User: What chemical problem does this site on the mercuric resistance operon regulatory protein pose for a minibinder?

Target: MIAIGEASRRSGVGIETIRYYEREGVVPRPVRAANNRRLYSEDDVGRLRFLKRCRDLGFPLADAKALLELSHRDDDECQSVKTIAERHTAKVREKIEELQRLEAALAELTRNCSDGNVSCPMLNRLSR

Starting binder: GLSRREERVARRFGRRLIREARRQGITDLDAGELFAQAVDNPSIPRDIRHVYRAAVDVLAEAAQ

This is the structural model for those sequences.
Amino acid sequence: MIAIGEASRRSGVGIETIRYYEREGVVPRPVRAANNRRLYSEDDVGRLRFLKRCRDLGFPLADAKALLELSHRDDDECQSVKTIAERHTAKVREKIEELQRLEAALAELTRNCSDGNVSCPMLNRLSR
Amino acid sequence: GLSRREERVARRFGRRLIREARRQGITDLDAGELFAQAVDNPSIPRDIRHVYRAAVDVLAEAAQ
Repeated sequence: MIAIGEASRRSGVGIETIRYYEREGVVPRPVRAANNRRLYSEDDVGRLRFLKRCRDLGFPLADAKALLELSHRDDDECQSVKTIAERHTAKVREKIEELQRLEAALAELTRNCSDGNVSCPMLNRLSR
Repeated sequence: GLSRREERVARRFGRRLIREARRQGITDLDAGELFAQAVDNPSIPRDIRHVYRAAVDVLAEAAQ
């Protein structure tokens, strides 16, 4: 069992963020020592680290919480975890494709502006 | 610690942060996490971190 400062260092989750997760029920409230200090097990640190990784991958906190709850169940919910991850991956891929299309459109506008025309119509419209 | 006046000002700005997050389509759950992470960020000035802490507190109170 370790204190919140060490749990924060081991998980990569800030102390106030840990407290927020506990308040909102994202993670269980920790065991308390006789002096009322929060104590964290290795399992508690593992939950925080898992949330950190999910959030770093861009999962909304609600989805990260759902994945955490599923990972602690020993039942047939592995397909639910896969479904959530596949849905998020698909959304990320769609965004990548949108950004690639935007990049191509901007490159086209840049070429038109450098074709010797007196002005770039798109930039003039945006500046107005 | 903050004085009563400083806390009142911090909560007023905290409510503005919450309104702005909602306008941007950020859920209260995600917004509260962002505010808590700001409290955890030592690169943010202490006075500003107090506003983020107040925003977390206001959100928790609104959730009942």

Reply: The largely helical site mixes greasy surface with both kinds of charge, so a binder must cover one while accommodating the other. The target's Tyr20, Tyr21, Leu61 and Ala62 lie among acidic Glu16 and Glu24 and basic Arg23 and Arg55. The starting binder meets them with its second helix, bearing Leu29, Asp30, Glu33, Ala36 and Asp40, and with its third. All structures and outcomes here come from computation, not from measurement.

User: In the first trial, would changing the binder's leucine 29 to isoleucine and valine 56 to alanine be a gain or a loss?

Reply: A large predicted loss. Leu29 nestles against the target's Tyr20, Glu24, Leu61 and Ala62, while Val56 only grazes Tyr20 and Arg23. The variant has no reliable modelled placement. Isoleucine branches nearer the backbone and may fit poorly, but either substitution could be responsible.

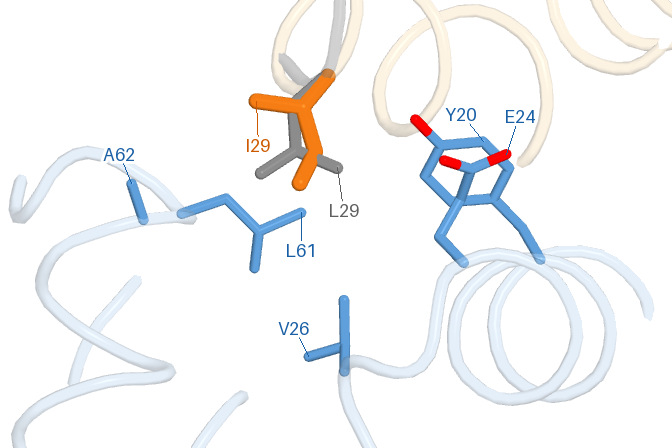
Leucine 29 to isoleucine, overlaid on the parent's pose near Tyr20 and Leu61, with the old side chain gray, the new orange and target residues blue. Dashes in these pictures mark polar contacts in a single prediction; some don't hold up in repeat predictions, and the text doesn't count them.

User: Is the binder improved by alanine 60 to tyrosine?

Reply: It appears so; predicted binding strengthens. Both residues rest against the target's Arg23 from the third helix. A ring may cover more of the arginine, though no new contact appears. This becomes the parent, the design that substitutions are made in and compared with.

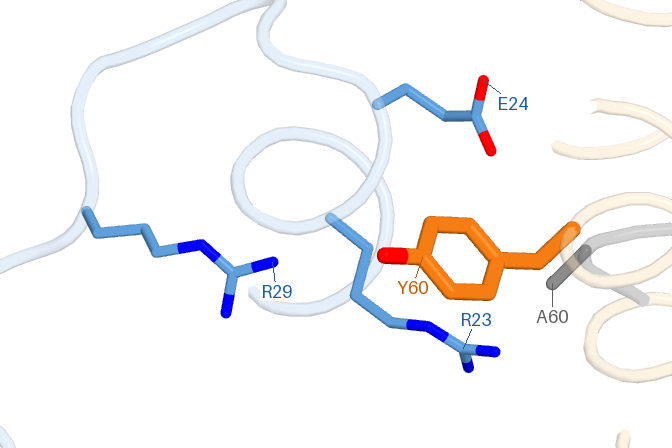
Alanine 60 to tyrosine, near the target's Arg23 and Glu24.

User: Does tyrosine 60 to glutamate leave the target bound more firmly?

Reply: No, far less firmly in the model. Glutamate keeps the packing on the target's Arg23 and adds a salt bridge to it, but also approaches Glu24. Repulsion there may outweigh the new pairing. Tyr60 stays.

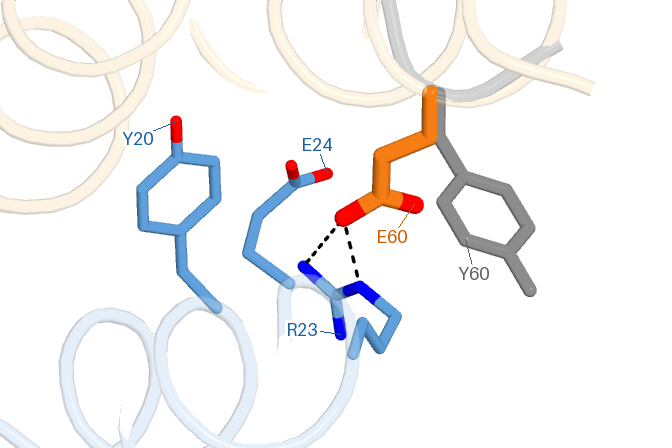
Tyrosine 60 to glutamate by the target's Arg23 and Glu24, with the parent overlaid on the new pose.

User: Would leucine 29 to tryptophan be a gain or a loss?

Reply: A heavy computed loss. Tryptophan hydrogen-bonds to the target's Glu24 and reaches Val26 and Lys65, but gives up leucine's packing on Tyr20 and Glu24. The bulky ring probably cannot settle where leucine does.

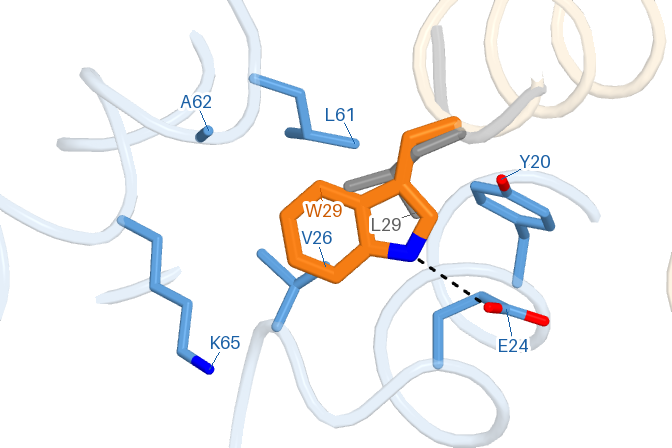
Leucine 29 to tryptophan among the target's Tyr20, Glu24 and Lys65, with the parent overlaid on the new pose.

User: Do leucine 29 to asparagine and arginine 53 to lysine improve the binder?

Reply: It appears not; predicted binding worsens sharply, and no trustworthy pose emerges. In this parent Arg53 only brushes the target's Glu16, so the loss of leucine's packing is the likelier cause, though this trial cannot separate them.

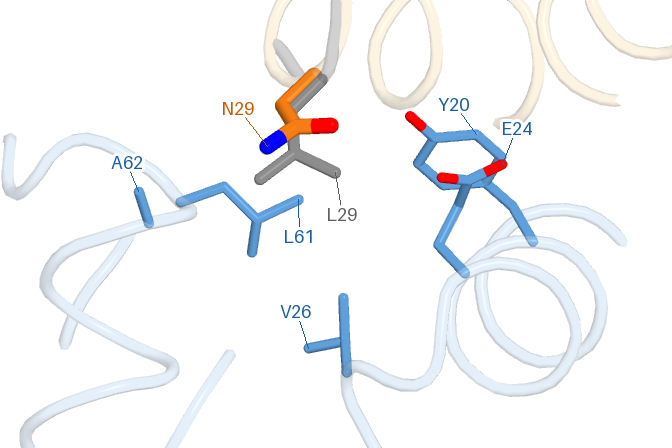
Leucine 29 to asparagine, overlaid on the parent's pose near the target's Tyr20 and Leu61.

User: Is the target held more firmly with leucine 29 to glutamine?

Reply: No, the expected hold is much weaker, and the model cannot place the binder with confidence. A polar amide presumably makes a poor partner for the greasy surface of the target's Tyr20, Leu61 and Ala62.

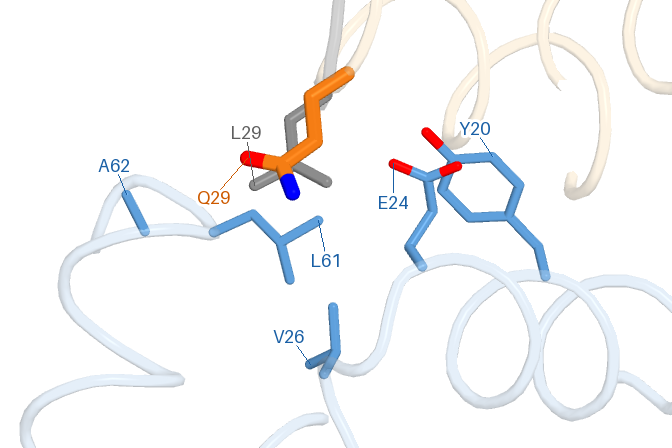
Leucine 29 to glutamine, near the target's Tyr20, Leu61 and Ala62.

User: Would aspartate 30 to glutamate help or hurt?

Reply: It is predicted to help. Both acids form a salt bridge with the target's Arg55 and a hydrogen bond to the backbone of Leu61, but glutamate also packs on Leu61. Its extra methylene may explain the gain, even though the binder's Leu29 loses touch with Ala62 and its Glu33 stops packing on Arg55. Glu30 is carried forward.

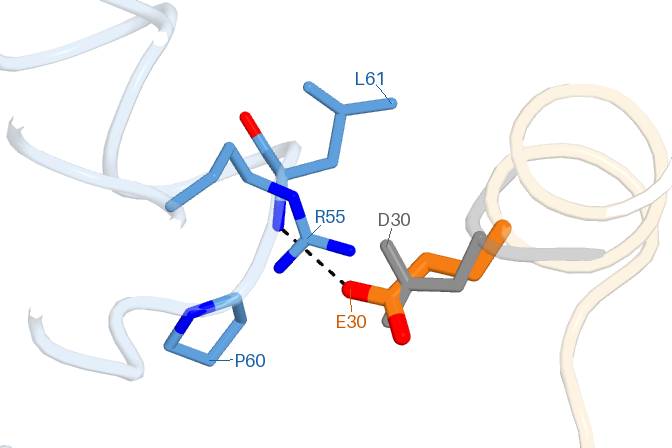
Aspartate 30 to glutamate, beside the target's Arg55, Pro60 and Leu61.

User: Is the binder improved by valine 51 to alanine together with tyrosine 60 to alanine?

Reply: It appears so in the prediction, and both are kept. Position 51 has no lasting target contact either way, and Ala60 lies against the target's Arg23 as tyrosine does. The contacts do not explain the gain, and neither substitution can take the credit, but the ring is evidently dispensable here.

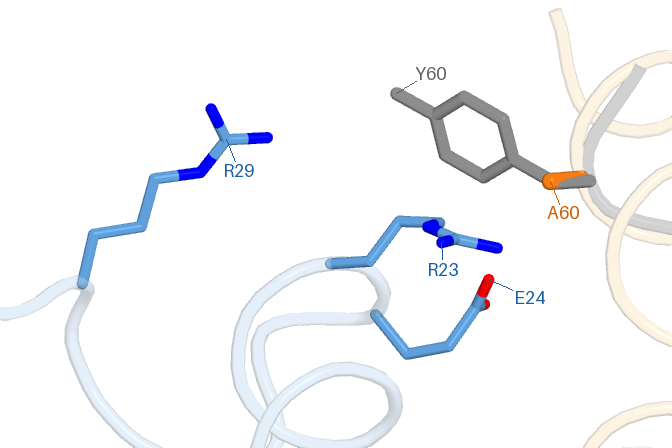
Tyrosine 60 to alanine, near the target's Arg23 and Glu24.

User: Do glycine 32 to aspartate and alanine 36 to glycine give a firmer hold?

Reply: No, a far weaker one is predicted, with no dependable pose. In the parent, Gly32 skims the target's Tyr20, and Ala36 packs on Thr17 and Tyr20. Aspartate could crowd the ring, while glycine removes a packing methyl and may loosen the helix. Either could be at fault.

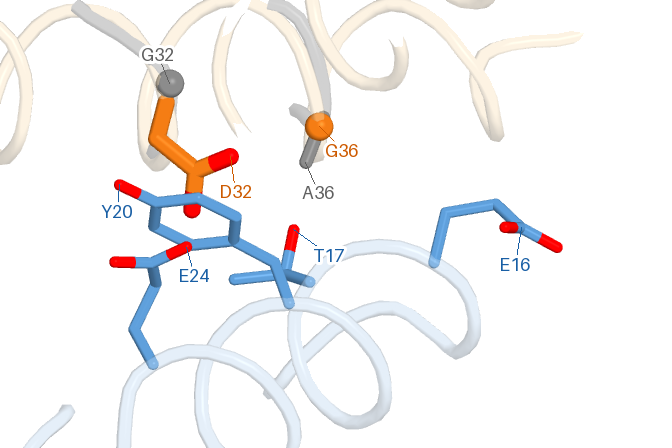
Glycine 32 to aspartate and alanine 36 to glycine, overlaid on the parent's pose near the target's Thr17 and Tyr20.

User: Would glutamate 33 to aspartate with leucine 34 to arginine be a gain or a loss?

Reply: A predicted gain, making this the parent. Asp33 keeps the packing on the target's Tyr20, Tyr21 and Leu61, the hydrogen bond to Tyr21 and the salt bridge with Arg55. Arg34 sits near that same positive Arg55, whereas leucine has no steady contact.

Elsewhere, the binder's Leu29 regains Ala62 and its Gln37 gains a backbone hydrogen bond with Thr17, while Glu30 stops packing on Leu61. The shorter acid may let the helix settle differently, but its share is not isolated.

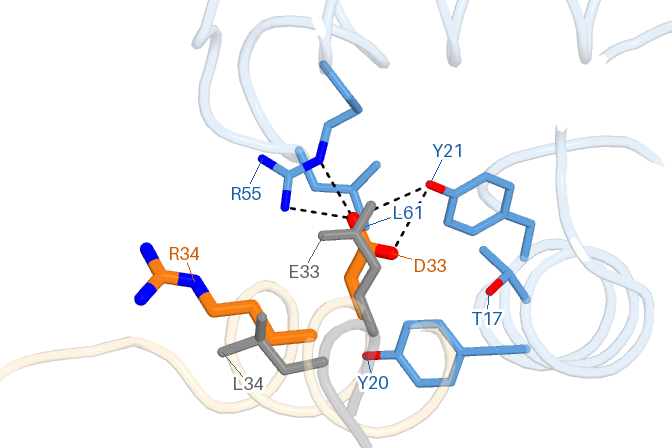
Glutamate 33 to aspartate and leucine 34 to arginine, near the target's Tyr20, Tyr21 and Arg55.

User: Is the binder improved by leucine 29 to glutamine plus aspartate 33 to glutamate?

Reply: It appears not; computed binding drops steeply, and the pose becomes uncertain. Glutamine alone has that effect in an earlier parent, whereas Glu33 is compatible with a defined interface, so suspicion falls mainly on position 29.

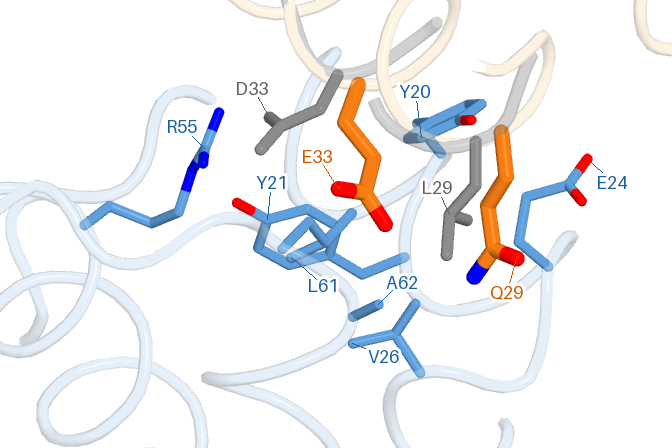
Leucine 29 to glutamine and aspartate 33 to glutamate, overlaid on the parent's pose near the target's Tyr20, Arg55 and Leu61.

User: Does leucine 29 to asparagine, by itself, hold the target more firmly?

Reply: No, much less firmly, by prediction. The backbone hydrogen bond with the target's Tyr20 survives, but all of leucine's packing disappears. That suggests the position's value lies in how its side chain fits.

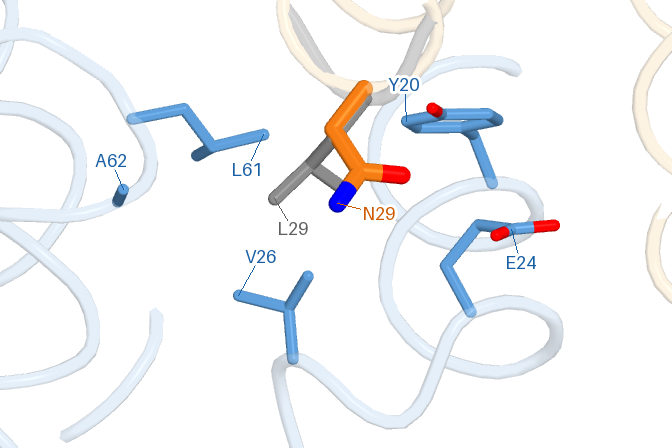
Leucine 29 to asparagine, near the target's Tyr20, Glu24 and Leu61.

User: Would glutamine 37 to alanine be a gain or a loss?

Reply: A modelled loss. Gln37 packs on the target's Thr17 and makes a backbone hydrogen bond with it, while alanine hardly reaches it. The longer side chain probably helps seat this part of the helix.

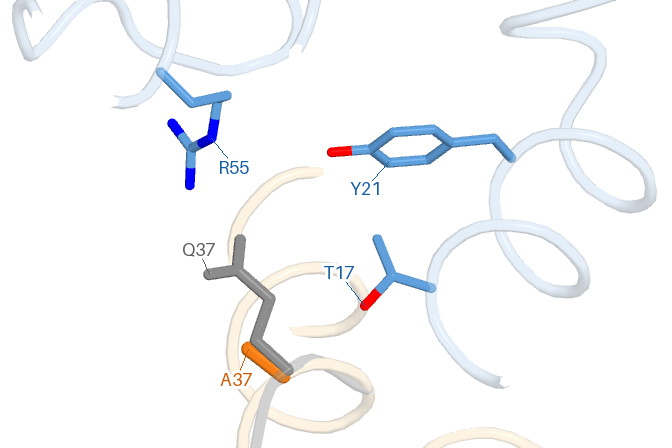
Glutamine 37 to alanine, near the target's Thr17 and Tyr21.

User: Does arginine 34 to methionine improve the binder?

Reply: It appears not; predicted binding worsens. Methionine removes the like charge beside the target's Arg55 and makes no stable contact, so the contacts do not account for this. Arginine may simply suit an exposed position better than greasy methionine or leucine.

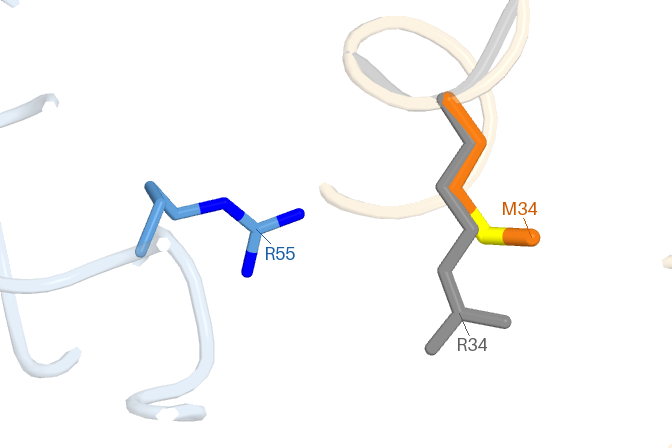
Arginine 34 to methionine, near the target's Arg55.

User: Is the target bound more firmly after alanine 36 to methionine?

Reply: No, less firmly in the model. Methionine keeps Tyr20 on the target, trades packing on Thr17 for Glu16, and adds a backbone hydrogen bond with Thr17. The binder's Val56 gains packing on Tyr20, but Asp33 loses it, Leu29 leaves Ala62, and Gln37 loses its hydrogen bond. The added bulk seems to nudge the helix out of place.

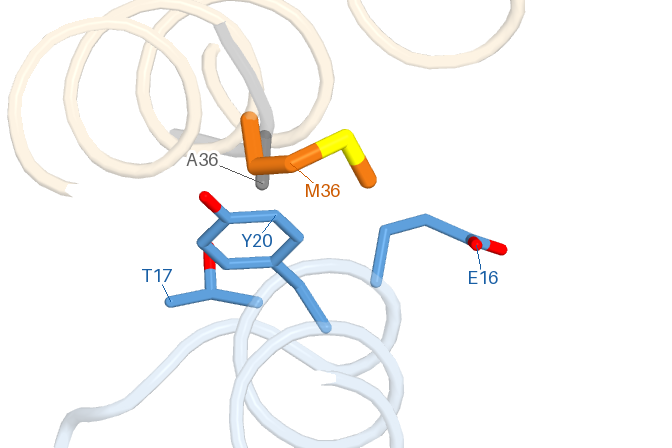
Alanine 36 to methionine, among the target's Glu16, Thr17 and Tyr20.

User: Would aspartate 28 to glutamate be a gain or a loss?

Reply: Neither one; predicted binding is about level, and the parent stays. Both residues make a backbone hydrogen bond with the target's Tyr20, which plausibly depends little on side-chain length. The binder's Asp40 loses its bond to the backbone of Ile15 at no evident cost.

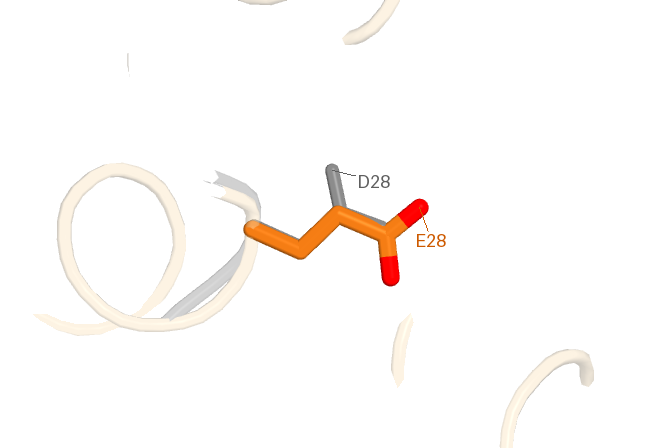
Aspartate 28 to glutamate, with no target residue near enough to draw.

User: Is the binder improved by glutamate 30 to glutamine?

Reply: It appears not; expected binding falls a long way. Glutamine keeps the hydrogen bond to the backbone of the target's Leu61 but loses the salt bridge with Arg55, and the binder's Asp33 comes off Tyr20. Since the two side chains are nearly the same shape, charge is probably what matters.

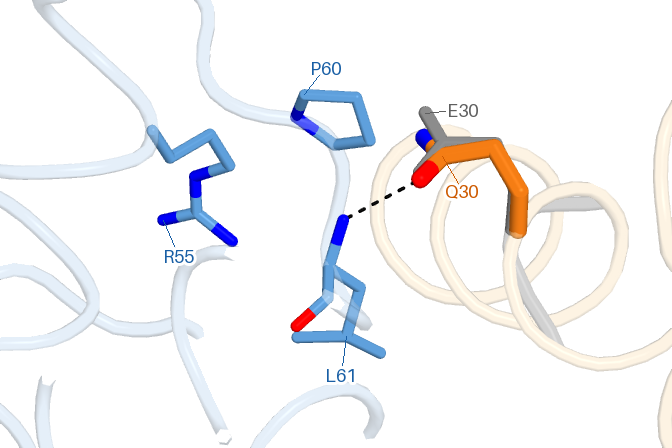
Glutamate 30 to glutamine, beside the target's Arg55 and Leu61.

User: Does alanine 36 to arginine give a firmer hold?

Reply: No, a much weaker one is computed, with no credible pose. The target's acidic Glu16 is nearby, but alanine fits against Thr17 and Tyr20, where there is probably too little room for arginine, as methionine also suggests.

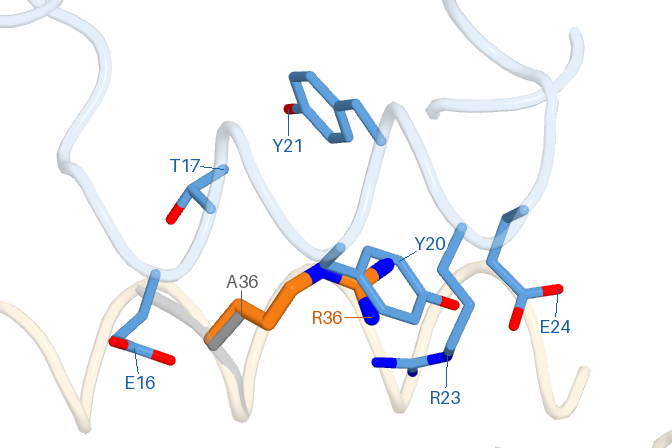
Alanine 36 to arginine, overlaid on the parent's pose near the target's Glu16, Thr17 and Tyr20.

User: Would leucine 29 to alanine with arginine 53 to lysine be a gain or a loss?

Reply: A large predicted loss. Ala29 retains only the backbone hydrogen bond with the target's Tyr20. Lys53 preserves the packing and salt bridge with Glu16 but approaches Arg23. The binder's Asp57 also nears Glu16, and its Ala60 leaves Arg23. Leucine's lost packing likely matters, though lysine may contribute.

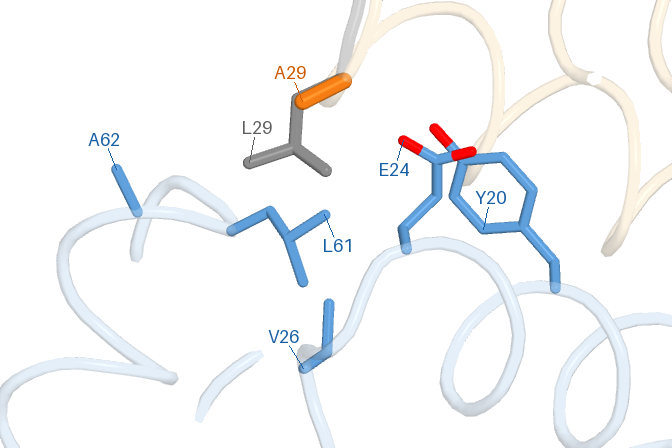
Leucine 29 to alanine, near the target's Tyr20, Leu61 and Ala62.

User: Which design comes out best overall?

Reply: The current parent, which has a confidently modelled interface and is predicted to bind far better than the start. It carries aspartate 30 to glutamate, glutamate 33 to aspartate, leucine 34 to arginine and valine 51 to alanine, with position 60 back at alanine.

Final binder: GLSRREERVARRFGRRLIREARRQGITDLEAGDRFAQAVDNPSIPRDIRHAYRAAVDVLAEAAQ

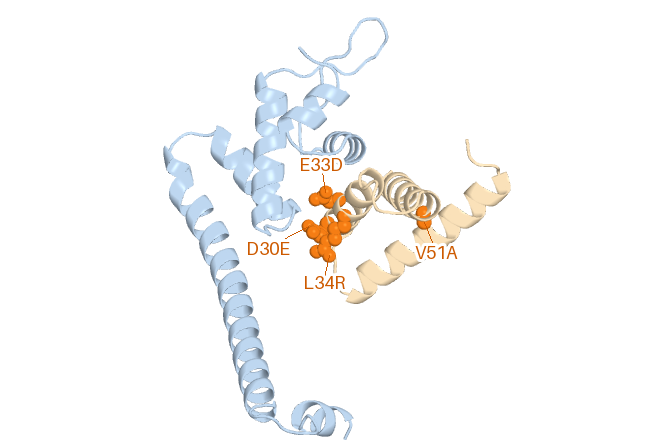
The whole final complex, with the target pale blue, the binder pale orange and side chains that differ from the start as orange spheres.

User: What does this target want from a binder?

Reply: The predictions favor a closely fitted second helix. Binder position 29 wants leucine against the target's Tyr20, Glu24, Leu61 and Ala62. Positions 30 and 33 pair acids with the target's Arg55, best as Glu30 and Asp33, though the latter's advantage is seen only alongside Arg34. Small Ala36 and longer Gln37 suit the surface around Thr17.

The binder's Asp40 hydrogen-bonds to the target's backbone from Ile15 to Thr17, and its Val39 and Arg53 meet Glu16, though none of these is varied alone. Position 60 accepts alanine or tyrosine against Arg23, and position 28 takes either acid.

The predictions argue against polar or oversized residues at 29, a neutral amide at 30, methionine at 34, bulk at 36, trimming 37 to alanine, and an acid at 60, close to the target's Glu24.